# Mutations in a minibinder against a nucleotidyltransferase domain-containing protein

The target was a nucleotidyltransferase domain-containing protein from Acidobacteriota.

Target sequence: MYNSDMFDLELYKDEIALICKRFGIKKLEFFGSVLSEEFGEHSDIDCLITFDESDGNYFHRYFDLKYALEELLGRDVDIVVDSAIKNPYFRMAVDRSRQLVYAA

Starting binder sequence: QPPTREERREIMQRFYAQARQVLRRARARGRISPREAERQLQAMQRMIEEAEGNPREFEQFLELRARFLRQYQ

The predicted pose of the binder on its target:
């Protein structure tokens, strides 16, 4: 019997795309528990992002994106900037379990 | 050697002081509105508070700092 408690991306995909366009996001992926049977009512959603480099002013865009996604998804969202990952073990963990959600 | 919590705080506070000066000059030259400059500074303060005790968030701060400096050099 398949578990049915996994996050349903299809419910939110179009609205996530609008948010990403609004804040200049080139790519957004989910990773970690949101893609697994371990995802639960109190789980955070982990997002890996790449900024559109033509728009500057990255500090407020980071938080505006975070808060808009939290409002939409009804839970905490952790934003990880792809180019900021320096720990190779964390990079490997992210790469094992990631799913494209939006690409410009 | 990785920076201590206090060293991270000092690095981020020095950047904040620099960013205030950079944004003041950018405003004077019409490169950013006063409201947008304030939004940047408020977001920087928020990230500094979060990154002081969180090494992963400090790494993200350093990345965003580099992008800010490239934009306003």
């Amino acid at each position: 019997m398949y578990n049915s408690d996994m996050f349903d991306l299809e419910l939110y995909k179009d609205e996530i795309a609008l948010i990403c366009k609004r804040f200049g996001i080139k790519k957004l992926e989910f990773f970690g528990s949101v893609l697994s049977e371990e995802f639960g009512e109190h789980s955070d959603i982990d997002c890996l992002i790449t900024f559109d480099e033509s728009d500057g002013n990255y500090f407020h865009r980071y938080f505006d994106l975070k808060y808009a996604l939290e409002e939409l998804l009804g839970r905490d969202v952790d934003i990880v900037v792809d180019s900021a990952i320096k720990n190779p073990y964390f990079r490997m963990a992210v790469d094992r379990s990631r799913q494209l959600v939006y690409a410009a | 050697q990785p920076p201590t919590r206090e060293e991270r705080r000092e690095i981020m506070q020095r950047f904040y002081a620099q960013a205030r000066q950079v944004l003041r000059r950018a405003r004077a030259r019409g490169r950013i509105s006063p409201r947008e400059a304030e939004r940047q500074l408020q977001a920087m303060q928020r990230m500094i508070e979060e990154a002081e005790g969180n090494p992963r968030e400090f790494e993200q701060f350093l990345e965003l700092r580099a992008r800010f400096l490239r934009q306003y050099q």

All structures and effects described here were computed predictions, and none was confirmed by experiment.

## Helices 2 and 3 around target Phe59 and His60

The first trial combined Gln40Glu in binder helix 2 with Leu64Gly in helix 3. Gln40 had hydrogen-bonded to target His60 and the Asn57 backbone, while Leu64 had rested against target Phe51, Phe59 and Tyr62. Predicted affinity decreased, and the starting design remained the running best. The binder adopted a different pose, with Glu40 against target Asn87, Pro88 and Tyr89. Removing the leucine may have loosened its hold on the aromatic rings, although the two mutations were not separated.

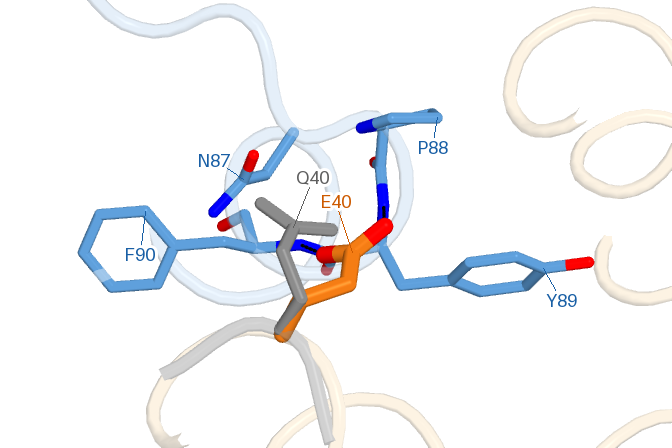
Gln40Glu near target Asn87, Pro88, Tyr89 and Phe90, with the old binder laid onto the new pose, the old side chain gray, the new one orange and target residues blue. Only one of the repeated predictions is pictured each time, with dashes for its possible hydrogen bonds; some don't hold up in repeat predictions, and the text doesn't count them.

Glu57Lys, Glu63Trp and Leu64Thr followed, all in helix 3. Glu57 had hydrogen-bonded to target Tyr62, Glu63 had bonded to target Ser83 and touched Ala84, and Leu64 had faced the aromatic cluster. The predicted effect was strongly negative. The variant could not be placed reliably on the target, so its contacts offered no explanation. Threonine, being shorter and more polar than leucine, plausibly covered the rings less well.

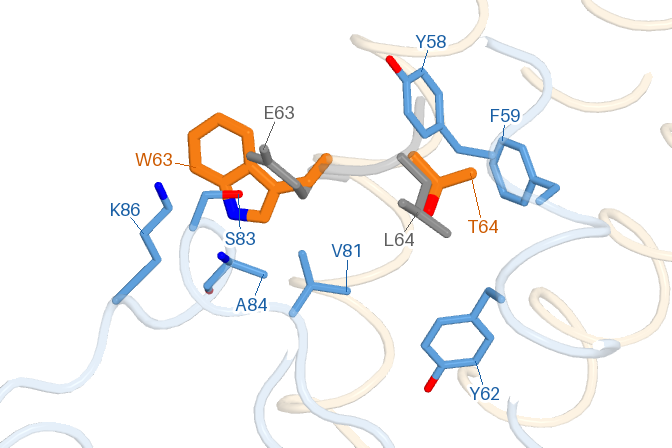
Glu63Trp and Leu64Thr laid onto the earlier design's pose, near target Tyr58, Phe59, Tyr62, Ser83 and Ala84.

The next trial paired Glu59Asp, at a contact with target Lys86, with Leu64Met at the aromatic cluster. The pair was predicted to be harmless but brought no gain, and it was not kept. Asp59 still met target Lys86, and Met64 retained the leucine's partners while also reaching target Tyr58. The site appeared to accept another hydrophobic side chain of similar size.

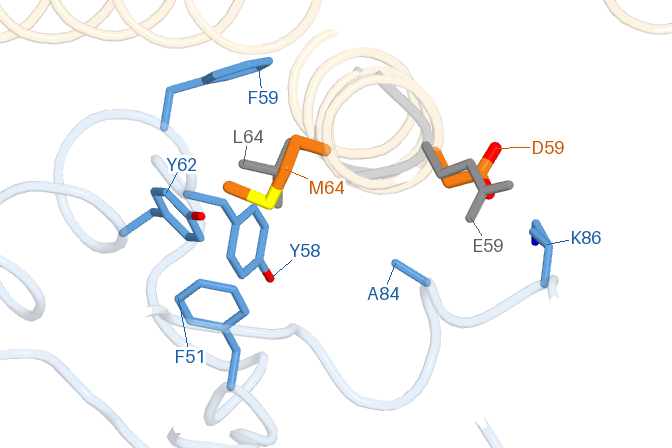
Leu64Met and Glu59Asp with target Phe51, Tyr58, Phe59, Tyr62 and Lys86.

Glu36Arg and Arg39Lys replaced helix 2 residues that had both hydrogen-bonded to target His60; Arg39 had also formed a salt bridge with target Asp64. The mutations lowered predicted affinity. Arg36 found a salt bridge with target Asp55, but Lys39 merely touched His60, and the hydrogen bonds of binder Gln40 were rearranged. The new charge pair probably did not make up for the polar contacts lost.

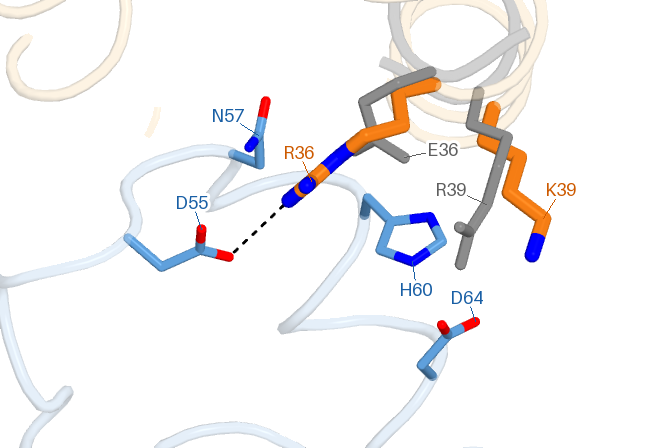
Arg39Lys and Glu36Arg with target Asp55, Asn57, His60 and Asp64.

## The aromatic patch and its rim

Met47Phe, Arg56Glu and Leu64Ala were tried together. Met47, in helix 2, had lain across target Phe59, Tyr62 and Phe63, sharing the first two rings with binder Leu64, and Arg56 in helix 3 had touched target Phe90. Predicted affinity fell sharply. No dependable binding mode emerged, leaving the cause uncertain. A rigid ring may have fitted less easily than flexible methionine, and alanine may have left a gap.

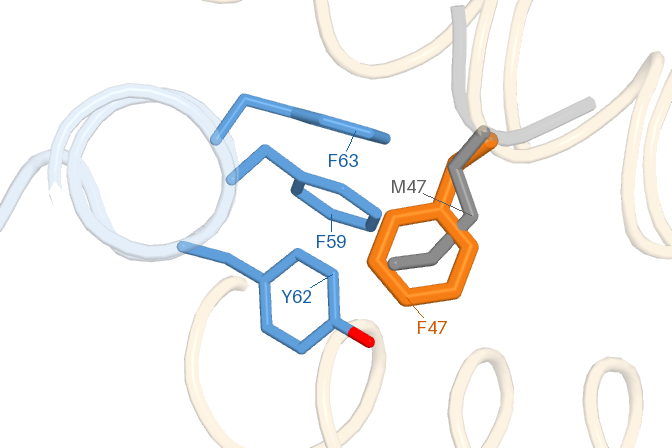
Met47Phe with target Phe59, Tyr62 and Phe63.

Along helix 3, Phe61Arg, Gln71Asn and Tyr72Arg made up the next trial. Phe61 had leaned on target Phe59, while Gln71 and Tyr72 had hydrogen-bonded to target loop residue Asn57. This set was predicted to be very harmful, and the binder's position was too uncertain to interpret. One possible cause was the cost of burying a charged arginine against a nonpolar ring.

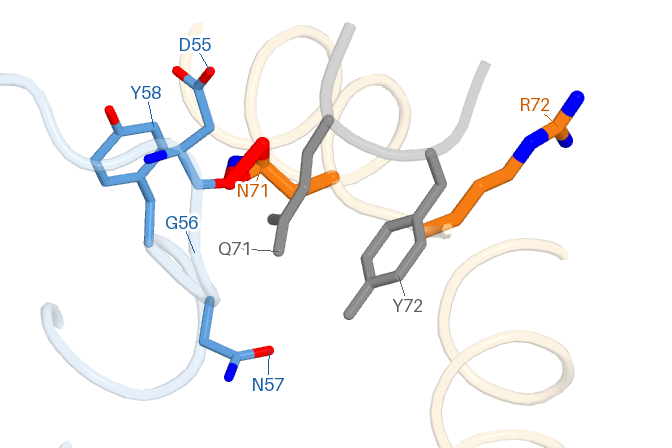
Gln71Asn and Tyr72Arg with target Asp55, Gly56, Asn57 and Tyr58.

Another trial introduced Met47Glu, Glu59Leu and Glu63Arg. Met47 had covered the target's central rings, Glu59 had touched target Lys86, and Glu63 had engaged target Ser83 and Ala84. A large decrease in predicted affinity followed, with no reliably modelled complex. A carboxylate among aromatic rings would lose water without gaining a countercharge, which made Met47Glu a reasonable but unproven suspect.

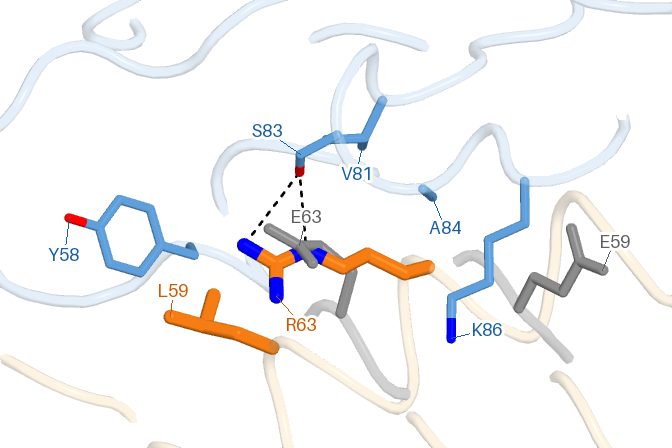
Glu63Arg and Glu59Leu with target Tyr58, Val81, Ser83, Ala84 and Lys86.

Gln40Glu was then combined with Glu50Ile and Gln60Ile. Gln40 had bonded to target Asn57 and His60, and Glu50, further along helix 2, had rested on target Phe63. In helix 3, Gln60 had hydrogen-bonded to target Tyr62 and the strand backbone at Ile79 and Val81. Predicted affinity increased, and this variant became the running best.

Glu40 hydrogen-bonded to the backbone of target Tyr58, Phe59 and His60. These residues begin a helix, where exposed amide groups tend to suit a negative charge. Ile50 lay on target Phe63 and Ile60 against target Tyr62 and Val81, likely a good match for those largely nonpolar surfaces. The gain came even though binder Gln71 lost its contacts. No single mutation could be credited, but the result suggested that Leu64Gly had been the larger problem in the first trial.

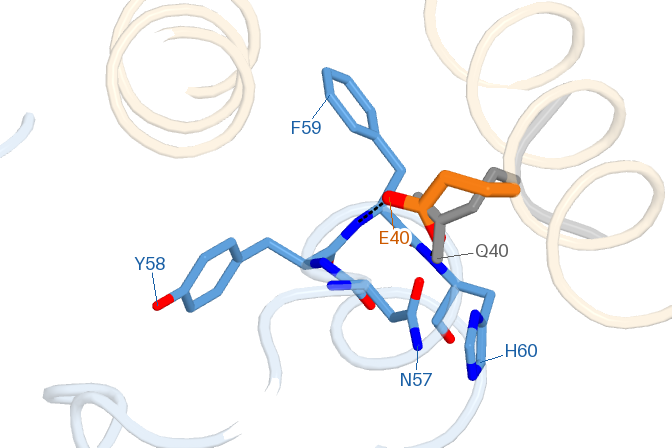
Gln40Glu with target Asn57, Tyr58, Phe59 and His60.

## The edges near target Tyr67, Ser83 and Glu53

Arg46Lys and Glu63Val were applied to the running best. Arg46, in helix 2, had touched target Phe63 and hydrogen-bonded to Tyr67, while Glu63 had bonded to target Ser83. Their predicted effect was negative. Lys46 kept the arginine's partners, whereas Val63 touched only target Ala84. Losing the bond to Ser83 may have contributed, as may a difference between lysine and arginine that the contacts did not reveal.

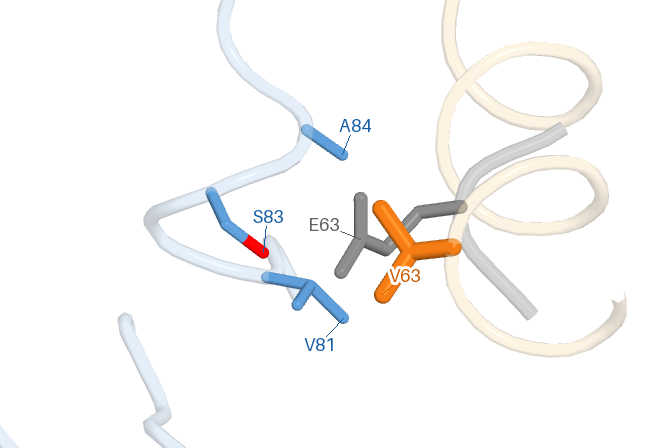
Glu63Val with target Val81, Ser83 and Ala84.

Glu63Val appeared again, now with Ile50Leu and Arg67Lys. Besides the bond from Glu63 to target Ser83, this involved Ile50 on target Phe63 and, in helix 3, Arg67, which had formed a salt bridge with target Glu53 and lain against Tyr58. Predicted affinity was essentially unchanged, and the running best stood. Leu50 and Lys67 preserved their predecessors' contacts, while the Ser83 bond was again absent. Its loss was therefore probably either inexpensive or offset by the other mutations.

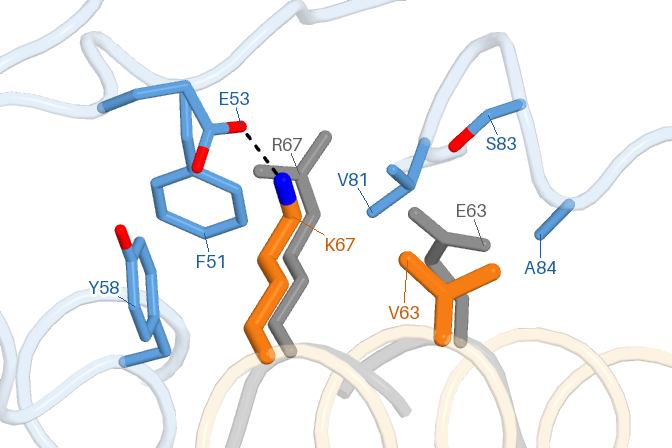
Arg67Lys and Glu63Val with target Glu53, Tyr58, Ser83 and Ala84.

## The face of helix 2 and neighboring helix 3 sites

The next mutations were Glu40His, Ala43Gly and Arg67Tyr. Glu40 had capped the target helix, Ala43 had sat among target Phe59, His60 and Phe63, and Arg67 had paired with target Glu53. Together they were predicted to be strongly harmful. His40 only touched target Asn57, Gly43 scarcely reached the rings, and Tyr67 spread over target Phe51, Glu53, Tyr58 and Val81 without a salt bridge. That broader packing apparently did not compensate for the losses, and glycine may also have destabilized helix 2.

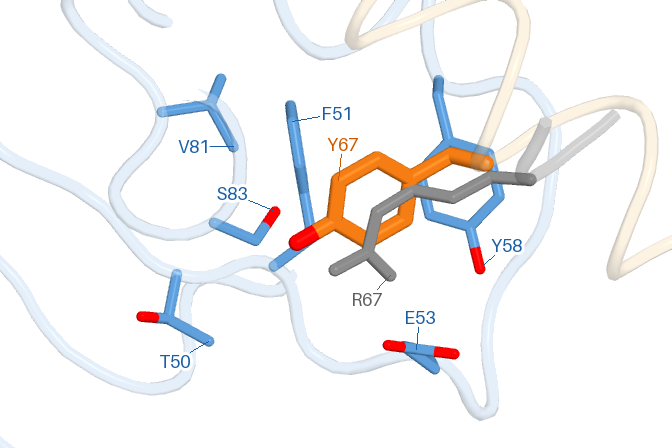
Arg67Tyr with target Phe51, Glu53, Tyr58 and Val81.

Ala43Phe was tested with Phe61Met and Arg65Asp. Ala43 had nestled against the target helix, Phe61 had contacted target Phe59, and Arg65 in helix 3 had only grazed that ring. Predicted affinity dropped steeply, and the binder had no well-defined placement. Phenylalanine may have been too bulky for the alanine's site, though the other mutations could also have mattered.

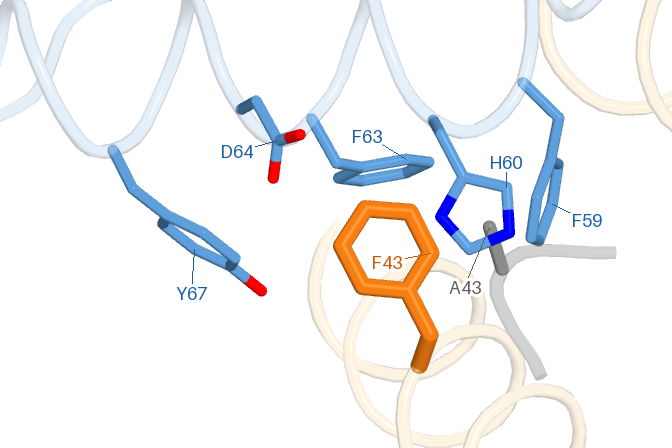
Ala43Phe with target Phe59, His60, Phe63, Asp64 and Tyr67.

Phe15Trp, Ala43Ile and Arg65Glu all bordered target Phe59. Phe15 had reached it from helix 1, Ala43 had sat against it, and Arg65 had made glancing contact. The predicted effect was large and negative. Trp15 made no lasting contact with the target. Ile43 kept the alanine's partners, but binder Glu40 lost its backbone bonds to target Tyr58 and Phe59, suggesting that added bulk had pushed helix 2 out of position.

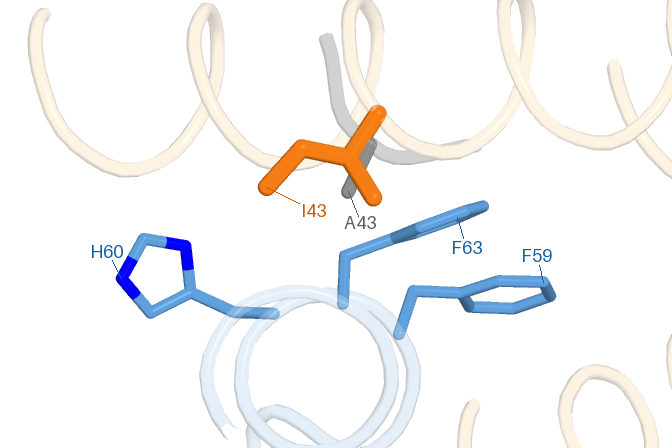
Ala43Ile with target Phe59, His60 and Phe63.

Arg39Leu, Met44Gln and Glu59Ser came next. In the running best, Arg39 had touched target His60, Met44 had met target Phe59 from helix 2, and Glu59 had only brushed target Ala84 and Lys86. The combination decreased predicted affinity. Leu39 and Gln44 kept the same partners and Ser59 settled against target Ala84, but binder Glu40 lost its bond to the target Tyr58 backbone. A less complete cap, or a polar amide beside target Phe59, could have accounted for the decrease.

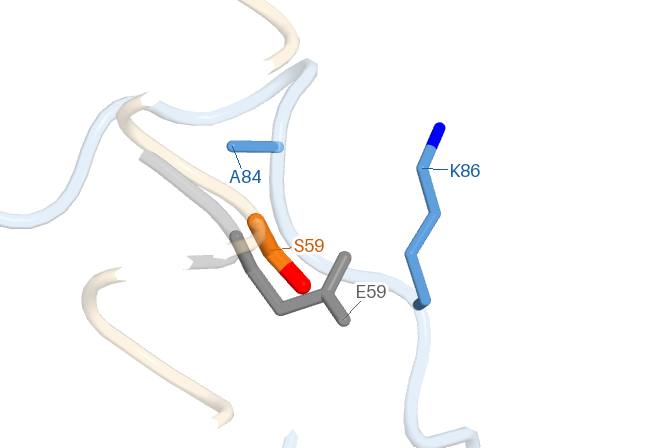
Glu59Ser with target Ala84 and Lys86.

## Helix 3 along target Tyr58 and Tyr62

Glu57Ile was paired with Arg67Lys. Glu57 had touched and hydrogen-bonded to target Tyr62, and Arg67 had engaged target Glu53 and Tyr58. The pair was predicted to be helpful and was carried into the running best. Lys67 maintained both the salt bridge and the packing, whereas Ile57 hardly reached target Tyr62 and binder Leu64 lost contact with that ring. These contacts did not explain the gain, and neither mutation was tested alone.

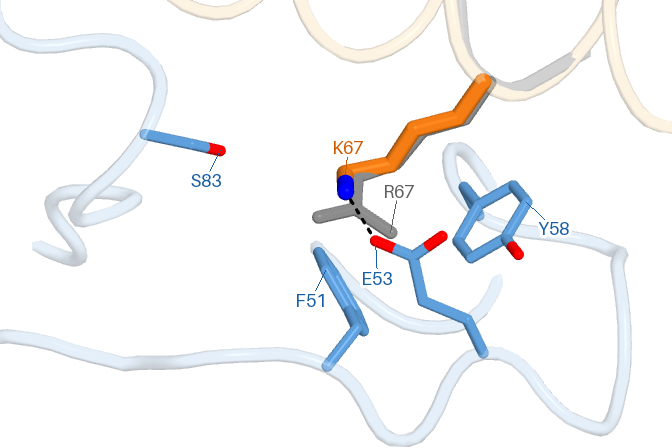
Arg67Lys with target Phe51, Glu53, Tyr58 and Ser83.

Glu63Leu, Leu64Val and Arg65Ala were made on that background. Glu63 had bonded to target Ser83, Leu64 had covered target Phe51, Tyr58 and Phe59, and Arg65 had skimmed target Phe59. Predicted affinity declined, so the mutations were dropped. Leu63 touched target Val81 and Ala84 without the hydrogen bond, and Val64 no longer reached target Phe51. Like the earlier variants, this was consistent with position 64 needing a side chain of about leucine's reach.

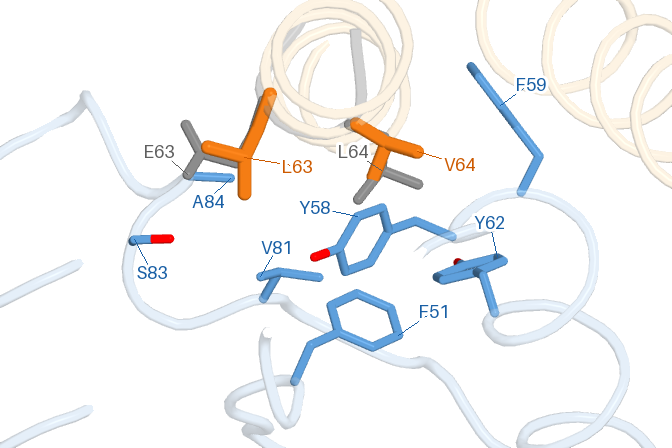
Glu63Leu and Leu64Val with target Phe51, Tyr58, Phe59, Val81, Ser83 and Ala84.

## The interface as a whole

The best design overall carried Gln40Glu, Glu50Ile, Glu57Ile, Gln60Ile and Arg67Lys. Its interface was modelled with confidence, and its predicted affinity was far higher than that of the starting design.

Final binder sequence: QPPTREERREIMQRFYAQARQVLRRARARGRISPREAERELQAMQRMIEIAEGNPRIFEIFLELRAKFLRQYQ

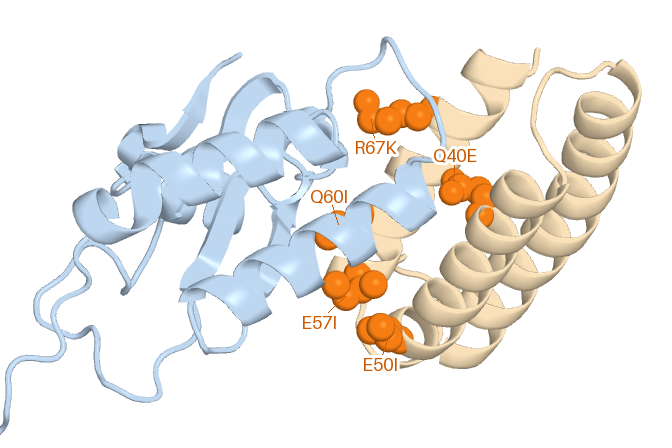
The whole final complex, with the target pale blue, the binder pale orange and side chains that differ from the start as orange spheres.

The predictions favored a hydrophobic binder face over the target's aromatic patch. Binder Phe15, Ala43, Met44, Met47, Phe61 and Leu64 surrounded target Phe59, while Ile50 covered target Phe63 and Ile60 met target Tyr62 and Val81. Size appeared to matter: alanine was preferred at binder position 43, and leucine or methionine at 64.

Around this core, the favored polar residues were binder Glu40, capping the helix that begins at target Tyr58, and a positive side chain at 67, which joined binder Arg70 in pairing with target Glu53. The best design also kept Arg39 against target His60, Arg46 bonded to target Tyr67, and Glu63 bonded to target Ser83, although that last bond was dispensable in one combination.

The predictions disfavored variants with charged or polar residues at binder positions 44, 47 or 61, larger side chains at 15 or 47, glycine or added bulk at 43, shorter side chains at 64, or a disrupted cap at 40. Because every trial changed several residues, each of these preferences remained an inference from combined mutations.